# Changing a nanobody against a bacterial Rrf2 family regulator

The target is a bacterial Rrf2 family transcriptional regulator.

Target sequence: MKLSAKARYAVRILLDLAVYQGQGPVRTADISEHTGVSVRFIEQILKPLKTAQLVESTRGASGGYVLAAKPEDISLAAIIRLIEGNLCLTHCCEDPKVCHRSPTCRSHRAWVRVTQVMEAELEGISIKDLQDDTIPGTAHGCAC

Starting nanobody, numbered sequentially rather than by an antibody scheme: EVQLVESGGGLVQAGGSLRLSCVASGITLSKNLTAWYRQPPGNERDWVATIGKHSINYADSVKGRFTVSRDNAKNTLYLQMNSLEPEDTATYYCWDINHQIWGQGTLVTVSS

Predicted complex (target, then binder):
Amino acid sequence: MKLSAKARYAVRILLDLAVYQGQGPVRTADISEHTGVSVRFIEQILKPLKTAQLVESTRGASGGYVLAAKPEDISLAAIIRLIEGNLCLTHCCEDPKVCHRSPTCRSHRAWVRVTQVMEAELEGISIKDLQDDTIPGTAHGCAC
Amino acid sequence: EVQLVESGGGLVQAGGSLRLSCVASGITLSKNLTAWYRQPPGNERDWVATIGKHSINYADSVKGRFTVSRDNAKNTLYLQMNSLEPEDTATYYCWDINHQIWGQGTLVTVSS
């Protein structure tokens, strides 16, 4: 199981804004340089983020972006749900009607339980936590 | 079951006031980033206001006239709308960003 590139890049973009916006709106070209994501892909990702009012664009010749909510209010769960639509591990968790056995299926209950634990963990991690680097564990050298 | 139910819409004269409510069940609003949106007739949904645990923001068109608030004991989001204008006519929606769910909407009509 892997998060999509779009979801991972949305987290990178929002974190970049949290880190750099103290000096004014951040241009898409600067976000691209900081995150390694192409300007075109950044603009595709910013569209749903702007619609959800997680970011705002600023007017002017050089246009830029800022967060429209505090980093501590923006959870990983919110970002992933916005980009992916849900956090369900299986199709039957997403839509019980895809499997007529869902009400009594022992494995279905396991997937629902695991999904709930994952959701709770993601809801507990904010952009502020990433900015402050306060999440327990060892850095792995992942290029994420 | 997770639900958001808006109420308090109606017909009001320009310059008047209304207070909208959004009652949540199955989620806890105080932990969430929640918002008001509105959809004017024949137009797309526009953002109005957002409230989180640590922040409150308003669209420029409503600043100073609208106030969003939350009653955690009642699990209810409010939108106090003052100095209403005909351009405020819309169906108003409550939205929970964390769970990606919408309410059914409540219609506000501001007559001149």

All structures and effects on binding here are computed, not measured, and reflect how a structure prediction model judges the interface.

## Leu33Trp + Thr50Ser + Lys53Arg

With Leu33Trp + Thr50Ser + Lys53Arg, the modelled interface deteriorates sharply from the start. Originally, Leu33 in the binder's CDR1 rests against target Ala69. In CDR2, Thr50 grazes target Gln53, and the Lys53 backbone hydrogen-bonds to target Asp73. The candidate cannot be placed reliably, so although tryptophan may be too bulky, no single change can be blamed.

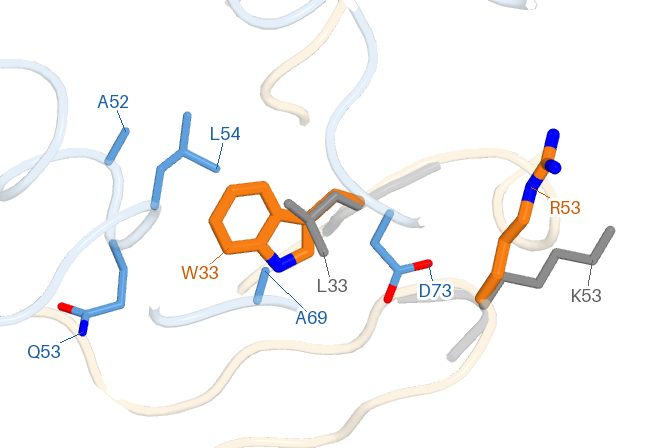
Leu33Trp and Lys53Arg are overlaid on the earlier pose, with old side chains gray, new ones orange and target residues, including Ala69 and Asp73, blue. In every panel, a dashed line is a polar contact in that particular model; the text follows the consensus of the predictions, so the two can differ.

## Leu33Asn

Leu33Asn alone is predicted to be very harmful. It puts a polar amide where leucine meets target Ala69, and no dependable binding mode emerges. Alanine's methyl group offers an amide no hydrogen-bond partner, so this spot probably needs nonpolar packing.

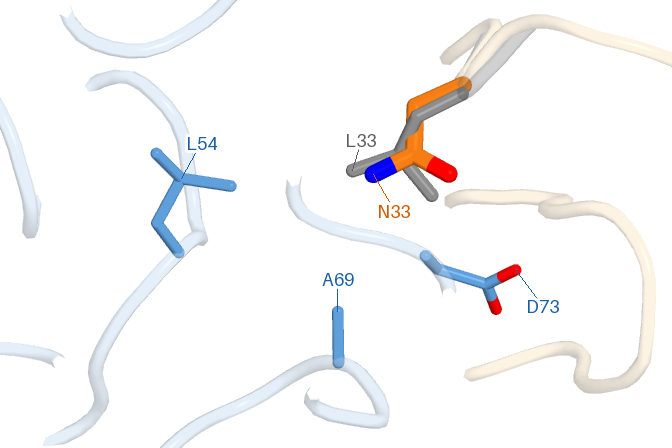
Leu33Asn is superimposed on the earlier pose beside target Leu54, Ala69 and Asp73.

## Thr50Val

The predicted effect of Thr50Val is strongly negative. Valine keeps threonine's shape and replaces its hydroxyl with a methyl, yet the binder's placement becomes uncertain. The faint contact with target Gln53 does not explain this; perhaps the hydroxyl supports CDR2 itself.

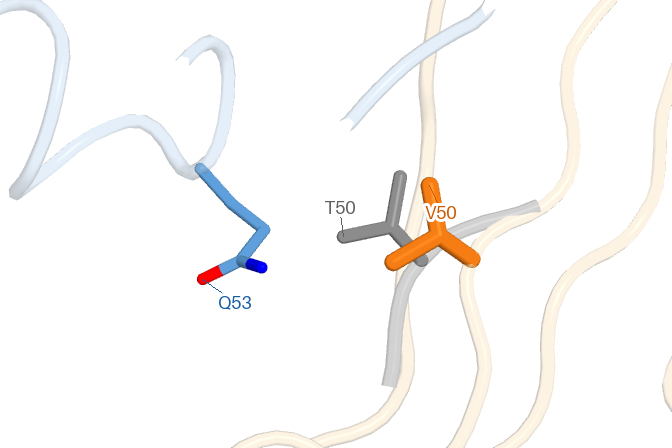
Thr50Val is shown with target Gln53.

## Gly52Tyr

Gly52Tyr makes the modelled interaction much weaker. This CDR2 glycine only brushes target Asp73, and with tyrosine there is no trustworthy pose. The loop may lack room for a ring, or need a backbone conformation that favors glycine.

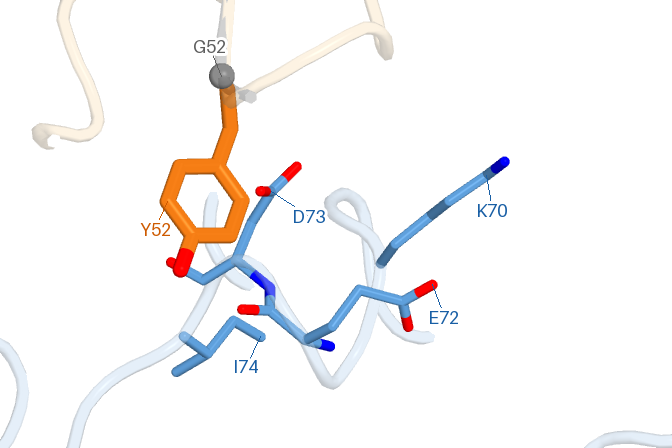
Gly52Tyr is laid onto the earlier pose near target Lys70, Glu72, Asp73 and Ile74.

## Ser55Thr

With Ser55Thr, the modelled interface improves greatly. In CDR2, serine lies against target Lys70 and hydrogen-bonds to target Asp73 through both backbone and side chain. Threonine keeps those bonds, packs against target Ala69 and hydrogen-bonds to the Lys70 backbone. Nearby, binder Leu33 gains contact with Asp73, while binder His54 gives up its backbone bond to Lys70.

The likely advantage is that threonine retains a hydroxyl for the carboxylate while its extra methyl adds packing and restricts rotation. This candidate replaces the start as the working design.

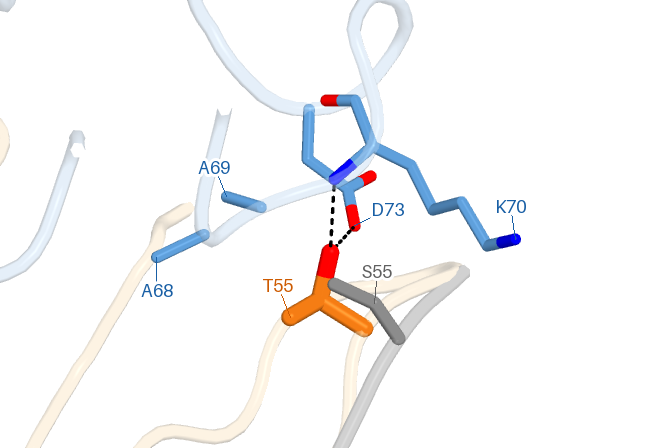
Ser55Thr is shown among target Ala68, Ala69, Lys70 and Asp73.

## Leu33Val + Gly52Asp + His54Gly

Leu33Val + Gly52Asp + His54Gly is predicted to be very harmful to the working design, and gives no credible pose. Valine shortens the side chain touching target Ala69 and Asp73, and Asp52 brings negative charge toward that same aspartate. Gly54 removes a ring that lies against target Lys70, Glu72 and Asp73 and hydrogen-bonds to the last. Any of these could contribute.

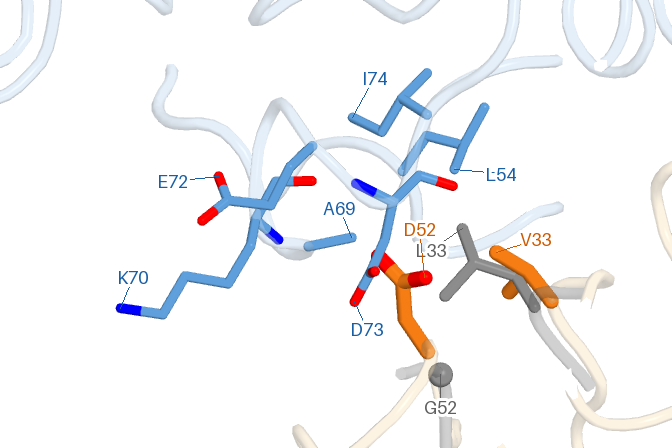
Leu33Val and Gly52Asp are overlaid on the earlier pose near target Ala69, Lys70 and Asp73.

## Gly52Phe + Asn57Tyr + Asn98Ser

The modelled interaction gets far weaker with Gly52Phe + Asn57Tyr + Asn98Ser. In the working design, CDR2 Asn57 hydrogen-bonds to the backbone of target Ala68. CDR3 Asn98 bonds to target Ser75, touches target Ala78 and reaches target Arg81 through a backbone bond. The candidate's contacts are uncertain, but the Gly52Tyr result suggests that the ring at 52 could be enough to explain the loss.

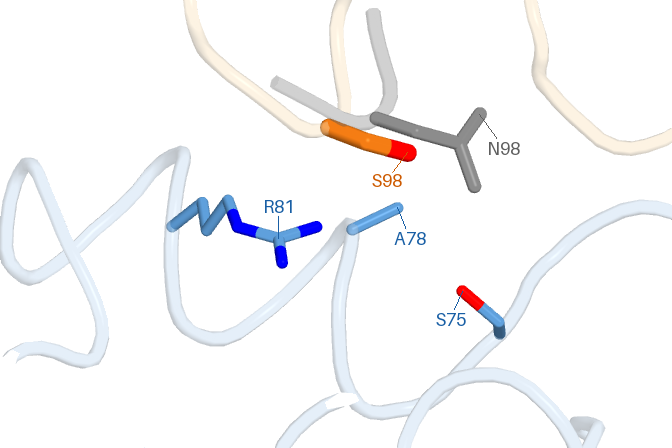
Asn98Ser is placed on the earlier pose beside target Ser75, Ala78 and Arg81.

## Lys53Arg + Thr55Asp + Asn57Gly

Lys53Arg + Thr55Asp + Asn57Gly has a large negative predicted effect, leaving the docking unresolved. Binder Lys53 now only skims target Asp73, whereas Thr55 hydrogen-bonds to it, so an aspartate at 55 plausibly turns attraction into repulsion. Gly57 also removes the amide that reaches the backbone of target Ala68. Their separate costs are unknown.

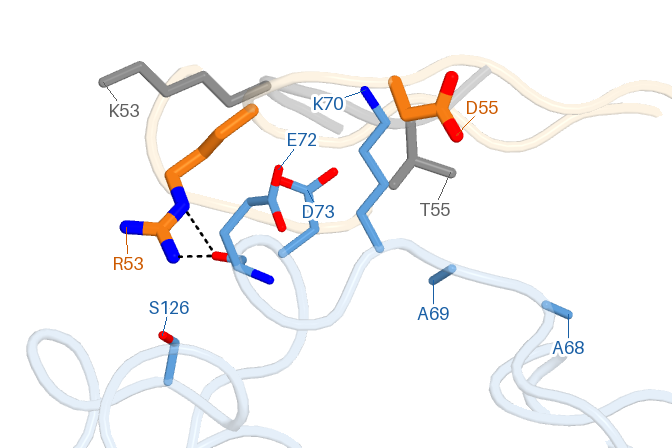
Thr55Asp and Lys53Arg appear with target residues including Ala69, Lys70, Glu72 and Asp73.

## Lys53Arg + His54Asn + Gln100Val

Under Lys53Arg + His54Asn + Gln100Val, the modelled interface deteriorates severely, with no reliable pose to inspect. Asparagine may cover target Lys70, Glu72 and Asp73 less well than histidine. In CDR3, valine may be too short to replace glutamine against target Arg81 and Leu82. Binder Arg53 is again mixed with other changes, so its role stays unclear.

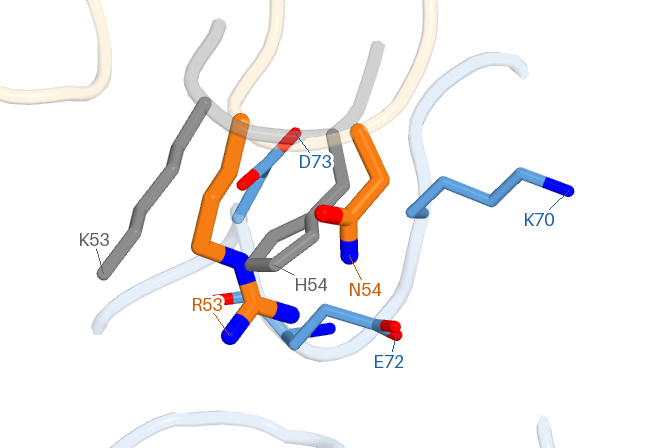
His54Asn and Lys53Arg are superimposed on the earlier pose by target Lys70, Glu72 and Asp73.

## Lys53Glu

Lys53Glu is predicted to be harmless, with no real gain. Lysine's marginal contact with target Asp73 gives way to a like charge close to that carboxylate. That this is tolerated suggests the positive charge contributes little. The working design keeps lysine.

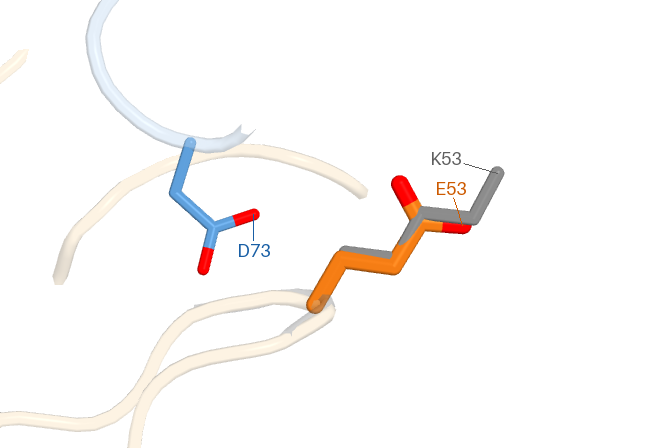
Lys53Glu is shown next to target Asp73.

## His54Lys + Ile97Tyr + His99Gln

For His54Lys + Ile97Tyr + His99Gln, the predicted effect is strongly negative, and the binder has no convincing placement. Lysine could complement target Glu72 and Asp73, but lacks histidine's flat shape and bonding geometry. In CDR3, Ile97 lightly touches target Ala52, Leu54 and Ala78, where tyrosine might crowd, and His99 leans on target Arg81. The cause cannot be isolated.

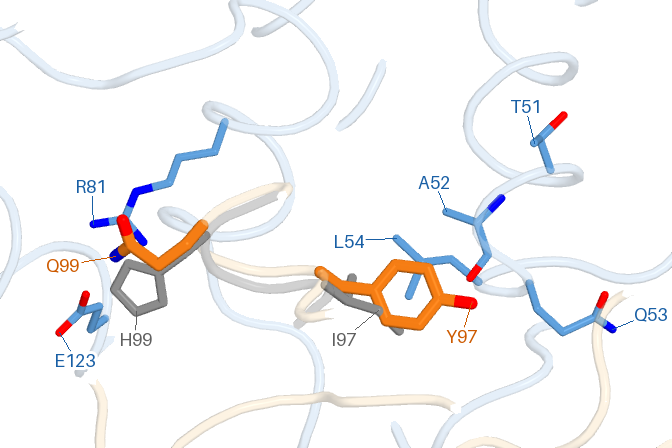
Ile97Tyr and His99Gln are laid onto the earlier pose near target Ala52, Leu54, Arg81 and Glu123.

## Lys53Gln + Asn57Arg + Asn98Thr

The modelled interaction gets stronger with Lys53Gln + Asn57Arg + Asn98Thr. Arg57 keeps the bond to the backbone of target Ala68, packs against that residue, and adds a hydrogen bond to target Gln53 and a salt bridge to target Glu56. Its length and charge appear well suited to this patch.

The binder's own Gln53 makes a backbone bond to target Asp73. Thr98 keeps the backbone bond to target Arg81 but loses target Ser75 and Ala78, and binder Leu33 no longer packs against Asp73. Arginine looks the likeliest contributor, though this candidate cannot prove it. All three changes enter the working design.

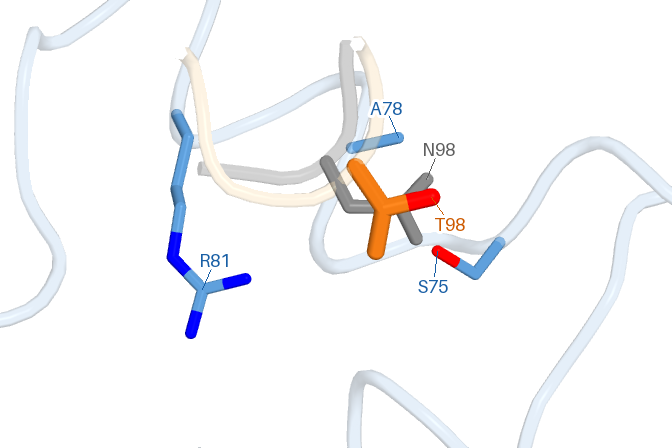
Asn98Thr is shown with target Ser75, Ala78 and Arg81.

## Asn32Ser + Thr34Leu + Gln100His

Asn32Ser + Thr34Leu + Gln100His is predicted to be helpful. His100 preserves glutamine's packing against target Arg81 and Leu82 and extends it to Gly85. Binder Trp95 also gains contact with Leu82, while binder His99 stops packing against Arg81.

CDR1 positions 32 and 34 make no persistent target contact before or after. The gain could come from the ring's broader packing or from indirect shaping of CDR1, and all three changes are carried forward.

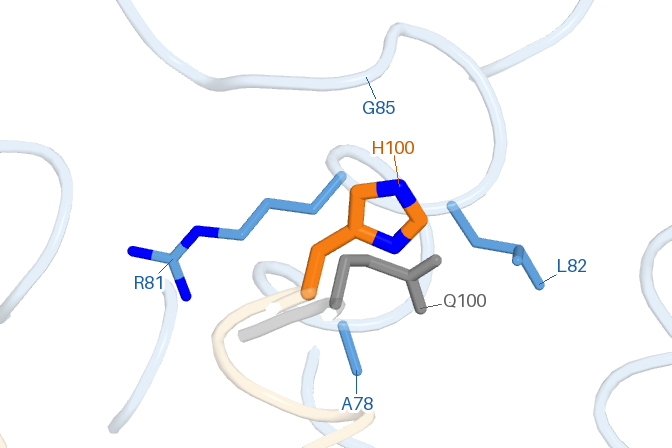
Gln100His appears beside target Ala78, Arg81, Leu82 and Gly85.

## Arg57Gln

Arg57Gln weakens the modelled interaction. Glutamine retains the packing and hydrogen bond at target Ala68, but loses the bond to target Gln53 and the salt bridge to target Glu56. Binder His100 also slips off target Leu82. This isolated change supports the inference that arginine's reach and charge matter, and Arg57 stays.

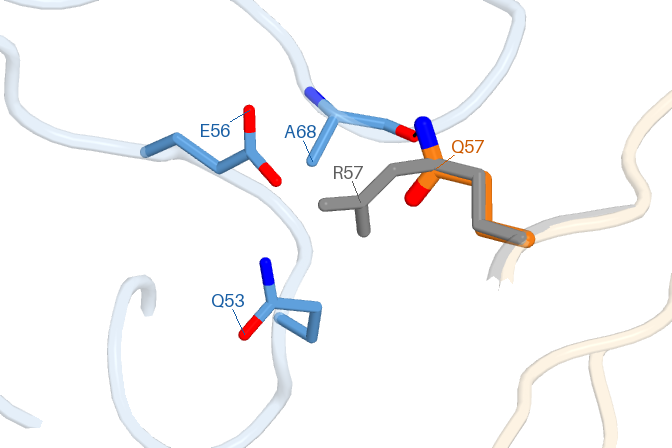
Arg57Gln is shown with target Gln53, Glu56 and Ala68.

## Arg57Asn + Thr98Asp + His100Gln

With Arg57Asn + Thr98Asp + His100Gln, the modelled interface deteriorates greatly. Asn57 keeps only the bond to the backbone of target Ala68, and Gln100 loses target Gly85. Asp98 retains the backbone bond to target Arg81 and regains a hydrogen bond to target Ser75. That bond apparently cannot offset the losses, though aspartate's own effect is unknown.

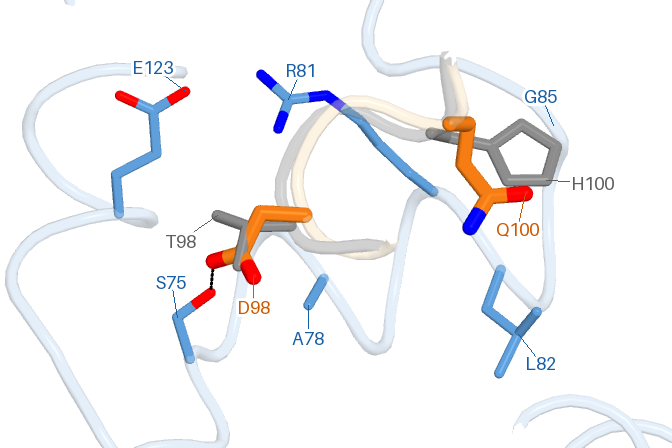
Thr98Asp and His100Gln appear among target Ser75, Arg81, Leu82 and Gly85.

## Gly52Leu + His99Ile + His100Asn

Gly52Leu + His99Ile + His100Asn is predicted to be very harmful and yields no dependable pose. Leucine adds bulk at binder position 52, near target Asp73. Isoleucine cannot make the hydrogen bond that His99 now forms with target Glu123, and asparagine offers less surface to target Arg81, Leu82 and Gly85. Each is a plausible cost, and none is kept.

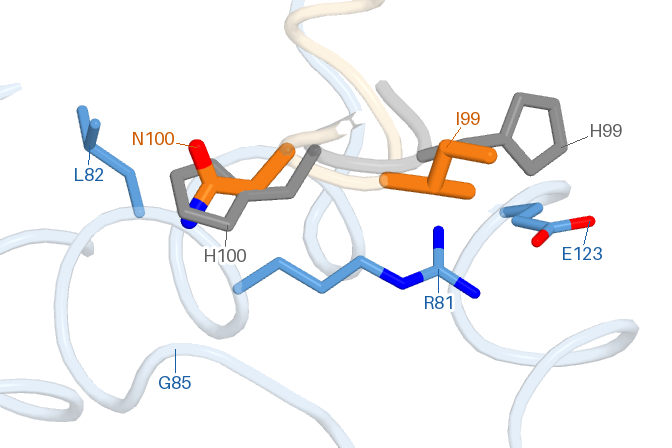
His100Asn and His99Ile are overlaid on the earlier pose by target Arg81, Leu82, Gly85 and Glu123.

## The resulting design and what the target favors

The best design carries Asn32Ser + Thr34Leu + Lys53Gln + Ser55Thr + Asn57Arg + Asn98Thr + Gln100His. Its interface is confidently predicted and, as modelled, greatly improved over the start.

Final sequence: EVQLVESGGGLVQAGGSLRLSCVASGITLSKSLLAWYRQPPGNERDWVATIGQHTIRYADSVKGRFTVSRDNAKNTLYLQMNSLEPEDTATYYCWDITHHIWGQGTLVTVSS

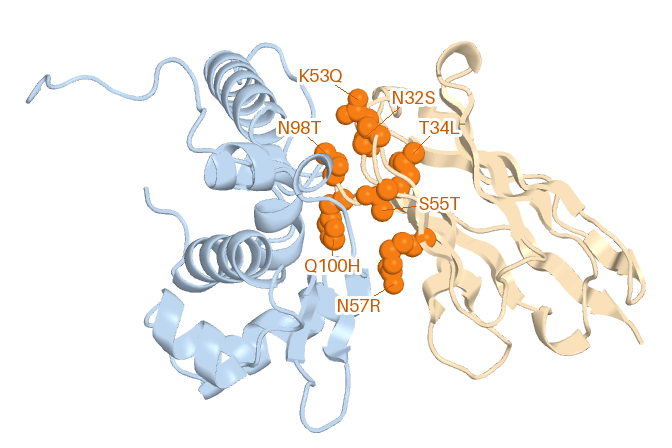
The whole final complex has the target pale blue, the binder pale orange and side chains that differ from the start as orange spheres.

The predictions favor a CDR2 that hydrogen-bonds around target Asp73, using the binder's backbone at 53 to 55, histidine at 54 and threonine at 55. They also favor a long, positive arginine at 57 to reach target Gln53 and Glu56. Single changes support both Thr55 and Arg57, while position 53 tolerates either charge.

Around this, binder Leu33 supplies nonpolar packing against target Ala69. The untested framework residues Tyr37 and Trp47 meet target Thr51 and Gln53, respectively. In CDR3, where the evidence is less direct, the favored arrangement has Trp95 against target Ala52 and Leu82, the Thr98 backbone bonded to target Arg81, His99 bonded to target Glu123, and the His100 ring across target Arg81, Leu82 and Gly85.

The predictions argue against asparagine at binder position 33, valine at 50 and a bulky replacement for Gly52. More tentatively, because these occur only in combinations, they also disfavor replacing His54 or putting an acid at 55.